Q: How does a small helical binder grip a site made largely of loops, where aromatic rings and prolines lie among polar groups that need hydrogen-bond partners? The target is a surface layer protein A domain-containing protein from Bacillus.

Target sequence: MFDTNALTINTEVNEEEDIIAKPQANKAVSYTDSVKFFGAPVTTYRVSVNYSVTKGKVKKINSSSAYVVRNWNPVVRTELNPGGKNAWVTGDNKAAVTGSFFYRIGPLKDFAVQLGNVHLKAVGDKNGKRTYKKTRLD

Starting binder: GLEEVLDEIFRANQENEDATAEALEYFIRRLDDVERNEPVSGEELFLIRVLRAFHRIALAMRRAAQ

A: It has to cover the greasy surfaces without stranding the polar groups, and this minibinder has three helices to do it with. Every structure and outcome here is a computer prediction, drawn from a model's assessment of the interface rather than from measurement.

Q: Call the best design so far the parent. What does L6D do, in the binder's first helix?

A: L6 rests against the target's W72, and replacing it is a predicted loss. The mutant has no reliable pose, but a charged aspartate is probably a poor partner for an indole ring.

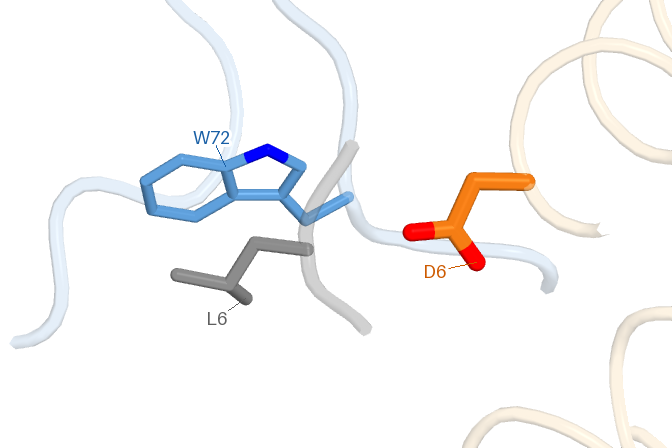
L6D laid onto the parent's pose, with the old side chain in gray, the new one in orange and the target's W72 in blue. Dashes in these pictures mark polar contacts in a single prediction; the discussion ignores those that don't recur across predictions.

Q: What about E17R, in the loop after that helix?

A: E17 only grazes the target's R77. Predicted affinity is lower, and the binder's placement is uncertain. Two arginines close together may repel each other.

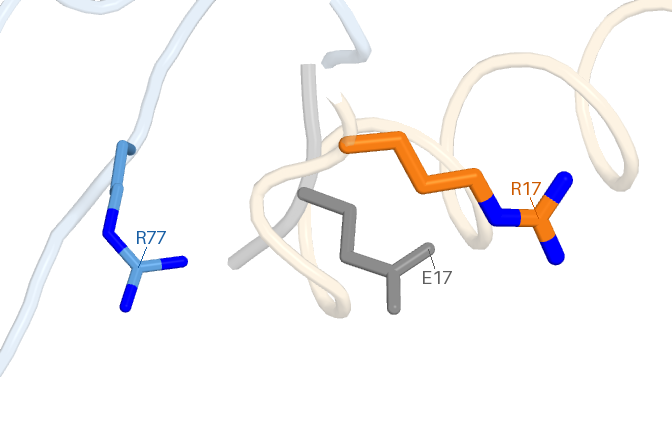
E17R beside the target's R77.

Q: And L47S, in the third helix?

A: L47 also lies against the target's W72. This mutant is less likely to bind, by the model. No dependable structure emerges, though serine is presumably too small and polar to cover the ring.

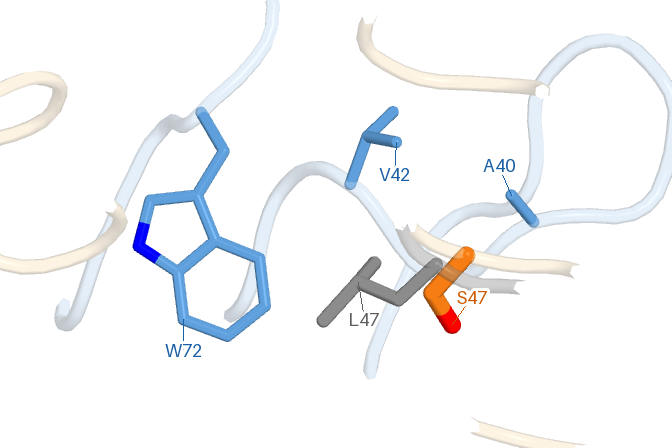
L47S with the target's A40, V42 and W72.

Q: Suppose L6I and D18E come together?

A: L6 touches the target's W72, while the binder's loop residue D18 leans on L108 and hydrogen-bonds to the backbone of K109. The pair gives a predicted loss and no clear pose. Both replacements conserve chemistry, so shape or reach may matter, but neither can be blamed alone.

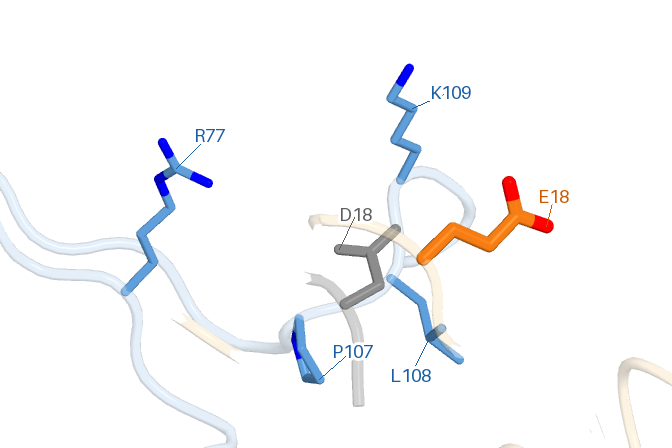
D18E among the target's R77, P107, L108 and K109.

Q: How does L6V fare?

A: With valine in place of the leucine on the target's W72, predicted affinity is lower. The geometry is unresolved; valine is hydrophobic too, but may be too short to reach the ring.

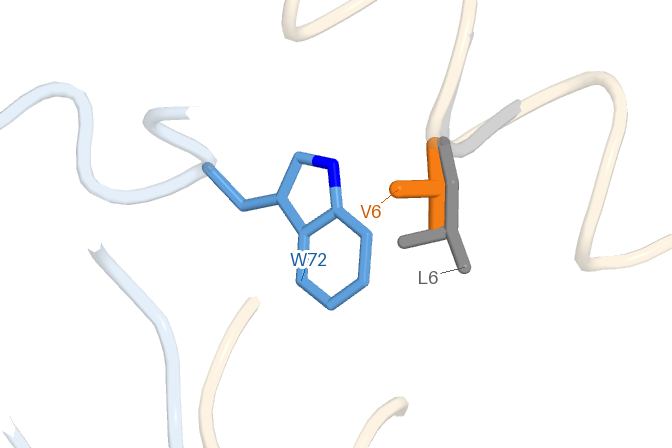
L6V laid onto the parent's pose, near the target's W72.

Q: And L6Y with N13I?

A: Both sit in the first helix, where L6 meets the target's W72 and N13 hydrogen-bonds to the backbone of its N71. The result is a predicted loss, without a trustworthy pose. Tyrosine may fit poorly, and isoleucine's side chain cannot hydrogen-bond, but their effects cannot be separated.

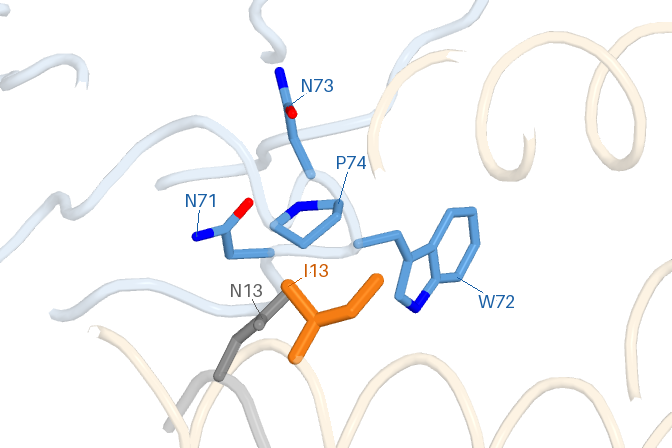
N13I laid onto the parent's pose, by the target's N71, W72, N73 and P74.

Q: What happens with F10S?

A: F10, in the first helix, lies across the target's V69 and R70. This is a large predicted gain, and the mutant becomes the parent. S10 still touches R70 and adds a hydrogen bond to the backbone of the target's N71. The binder's N13 now nestles against N71 and P74, while its L51 leaves the target's V42. A small polar side chain probably suits this exposed backbone and lets the helix settle closer.

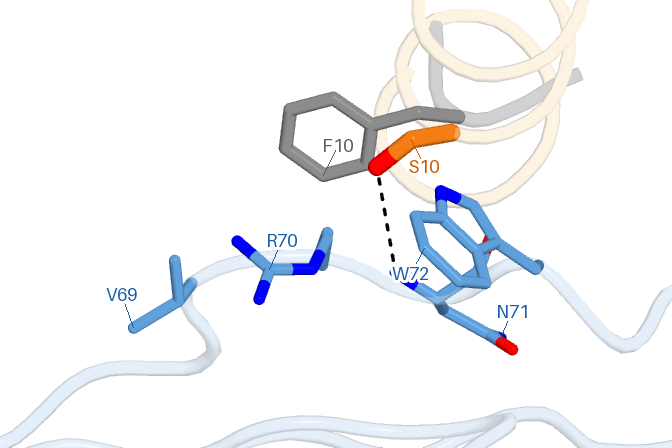
F10S with the target's V69, R70, N71 and W72.

Q: With S10 in place, what does H55S do?

A: H55, in the third helix, sits against the target's P74. By the model, the mutant is far less likely to bind. It cannot be placed reliably, but serine likely gives up the broad contact that a ring offers proline.

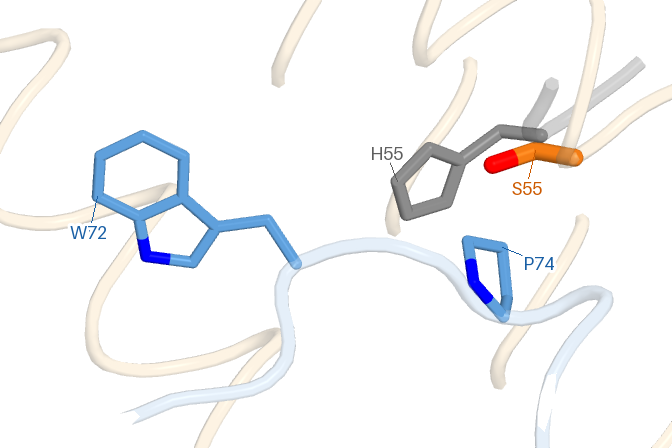
H55S near the target's W72 and P74.

Q: How about N13H?

A: The parent's N13 bonds to the target's N71 backbone and touches both N71 and P74. Predicted affinity is much lower with histidine, and no firm pose results. Histidine can hydrogen-bond, but its ring may not match the amide's geometry.

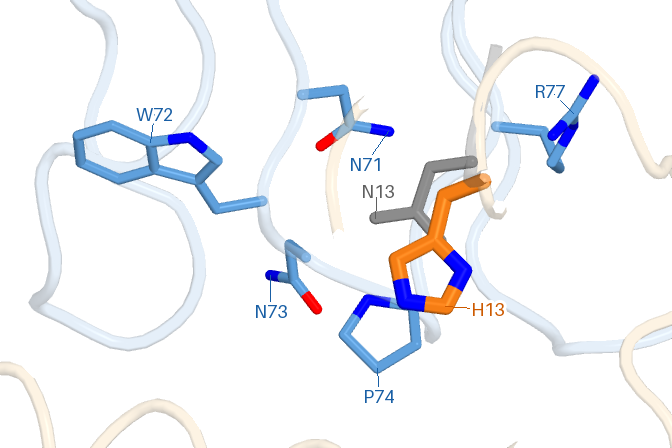
N13H among the target's N71, P74 and R77.

Q: What does F54Y do, in the third helix?

A: F54 contacts the target's F37, N73, P74 and V75. Adding the hydroxyl brings a predicted loss. Y54 keeps N73 and P74 but trades F37 and V75 for F38. The binder's F46 and V50 lose the target's A40, and its N13 loses P74. Its E17 backbone gains a hydrogen bond, and D18 a salt bridge, to the target's R104, apparently too little to offset the disturbed packing.

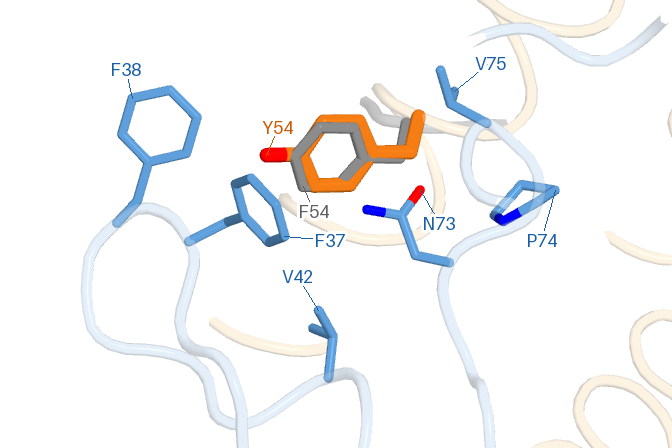
F54Y with the target's F37, F38, N73, P74 and V75.

Q: And N13W?

A: This removes the amide bonded to the target's N71 backbone, and the predicted loss is large. W13 still touches the target's P74 but no longer engages N71, suggesting that bulk cannot stand in for that bond.

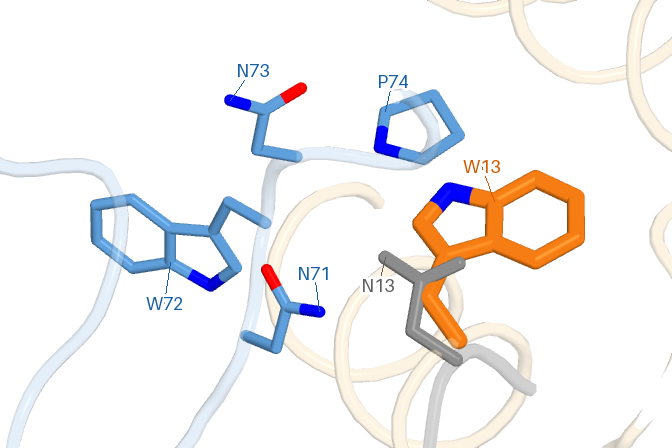
N13W beside the target's N71, W72, N73 and P74.

Q: What about a smaller residue there, N13S?

A: Again the asparagine lying against the target's N71 and P74 goes, and predicted affinity is far lower. S13 touches and hydrogen-bonds to N71, and its own backbone bonds to the target's R77. However, the bond to N71's backbone and the P74 contact disappear, and the binder's R62 leaves L108. Asparagine's particular reach seems to matter more than polarity alone.

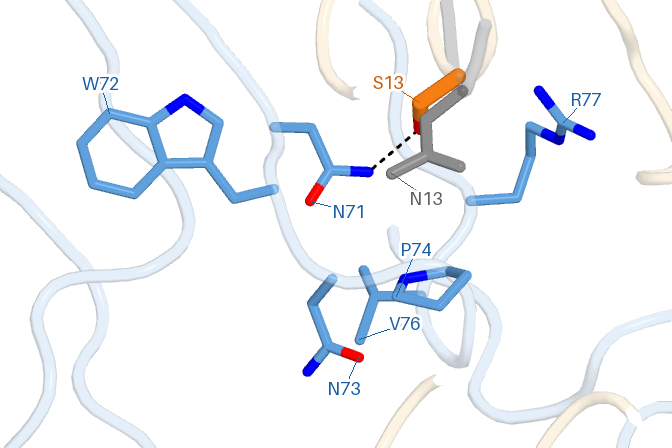
N13S with the target's N71, P74 and R77.

Q: How does L47F compare with the parent?

A: L47 rests on the target's W72, and with phenylalanine the design is much less likely to bind, by the model. F47 keeps W72 and reaches the target's A40, but the binder's F46 and V50 lose A40, and its F54 loses V75. The larger ring plausibly displaces its neighbours.

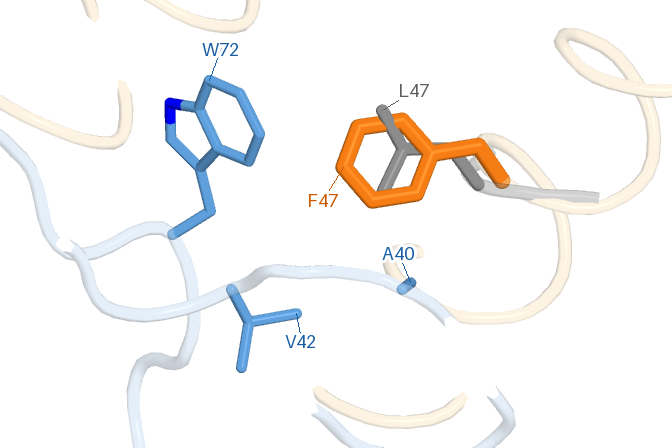
L47F against the target's A40, V42 and W72.

Q: And F54L?

A: F54 lies among the target's F37, N73, P74 and V75. Predicted affinity is higher with leucine, so L54 joins S10 in the parent. It keeps all those partners, and the binder's L51 regains the target's V42. A trimmer hydrophobic side chain may let the helix seat more evenly.

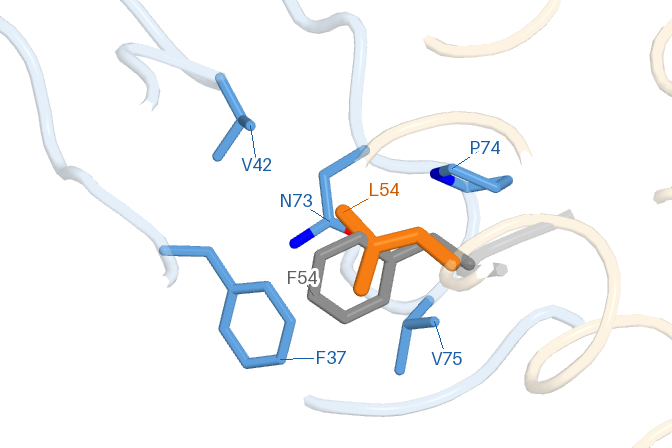
F54L with the target's F37, V42, N73, P74 and V75.

Q: What if N13L is combined with L54V?

A: N13 holds the target's N71 backbone, and L54 covers the patch around its F37 and V75. Together the replacements cause a large predicted loss, leaving the pose undetermined. Leucine lacks the amide and valine has less reach, so either or both could be responsible.

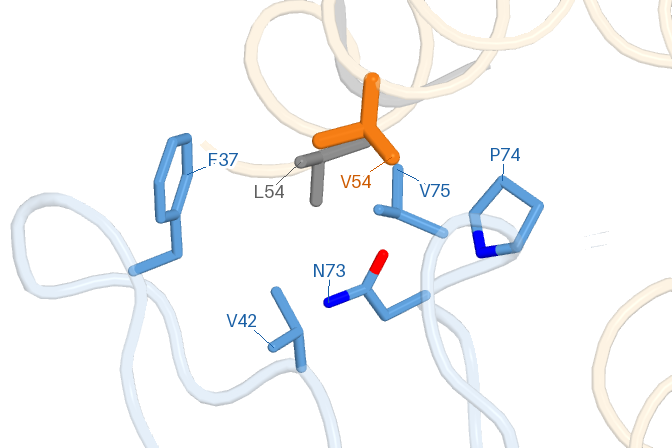
L54V laid onto the parent's pose, near the target's F37, N73, P74 and V75.

Q: What does L51K do?

A: L51, in the third helix, touches the target's V42 and W72. The model finds the mutant far less likely to bind and gives no convincing arrangement. Burying a charge between those nonpolar side chains is probably costly.

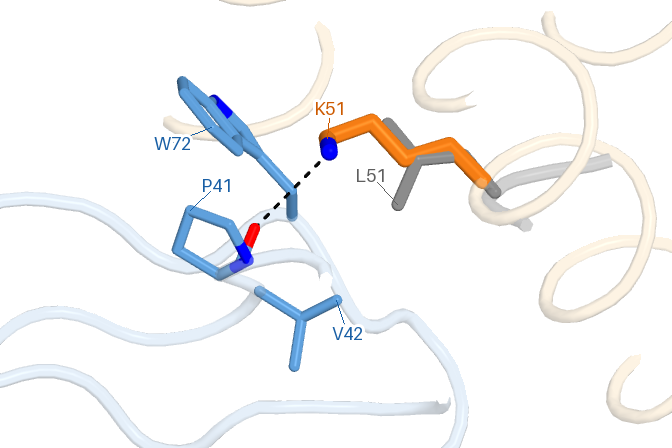
L51K by the target's P41, V42 and W72.

Q: And I9A with R62V?

A: I9, in the first helix, contacts the target's W72, and R62, in the third, contacts its L108. The pair brings a predicted gain, and both are kept. A9 only brushes the target's N71, while V62 lies against P107 and L108. The binder's A58 picks up P107, and its L54 loses P74. Valine may suit this nonpolar stretch of loop, but neither replacement can be credited alone.

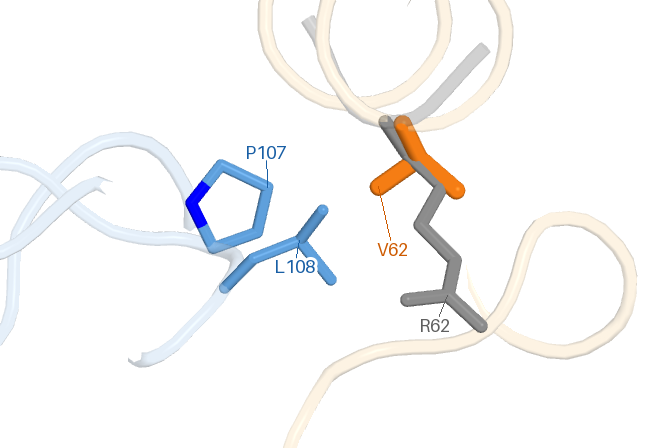
R62V beside the target's P107 and L108.

Q: Which design ranks highest overall?

A: The one carrying I9A, F10S, F54L and R62V, whose predicted affinity is far higher than the start's and whose interface is modelled with confidence.

Its sequence: GLEEVLDEASRANQENEDATAEALEYFIRRLDDVERNEPVSGEELFLIRVLRALHRIALAMVRAAQ

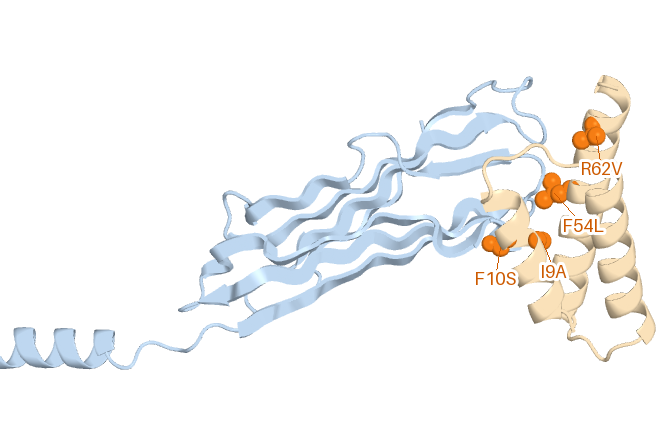
The whole complex, with the target pale blue, the binder pale orange and the side chains that differ from the start as orange spheres.

Q: So what does this target want from a binder?

A: The predictions favor compact polar side chains facing the target's N71 backbone: serine at binder position 10 and asparagine at 13. Around the target's W72 they favor leucines at 6, 47 and 51, and against its P74, histidine over serine at 55. At 54, beside the target's F37, leucine ranks above both aromatic residues tried.

The binder's A58, M61 and V62 cover the target's P107 and L108, though valine's benefit is seen only together with A9. The binder's D18 and A19 hydrogen-bond to that loop's backbone. Its F46, V50 and A65 extend the nonpolar contact, but no mutant tests them.

The predictions argue against charge at 6 or 51, arginine at 17, serine or phenylalanine at 47, and every tested substitute for N13. They favor hydrophobic side chains sized to fit, with polar ones placed where the target's backbone offers a partner.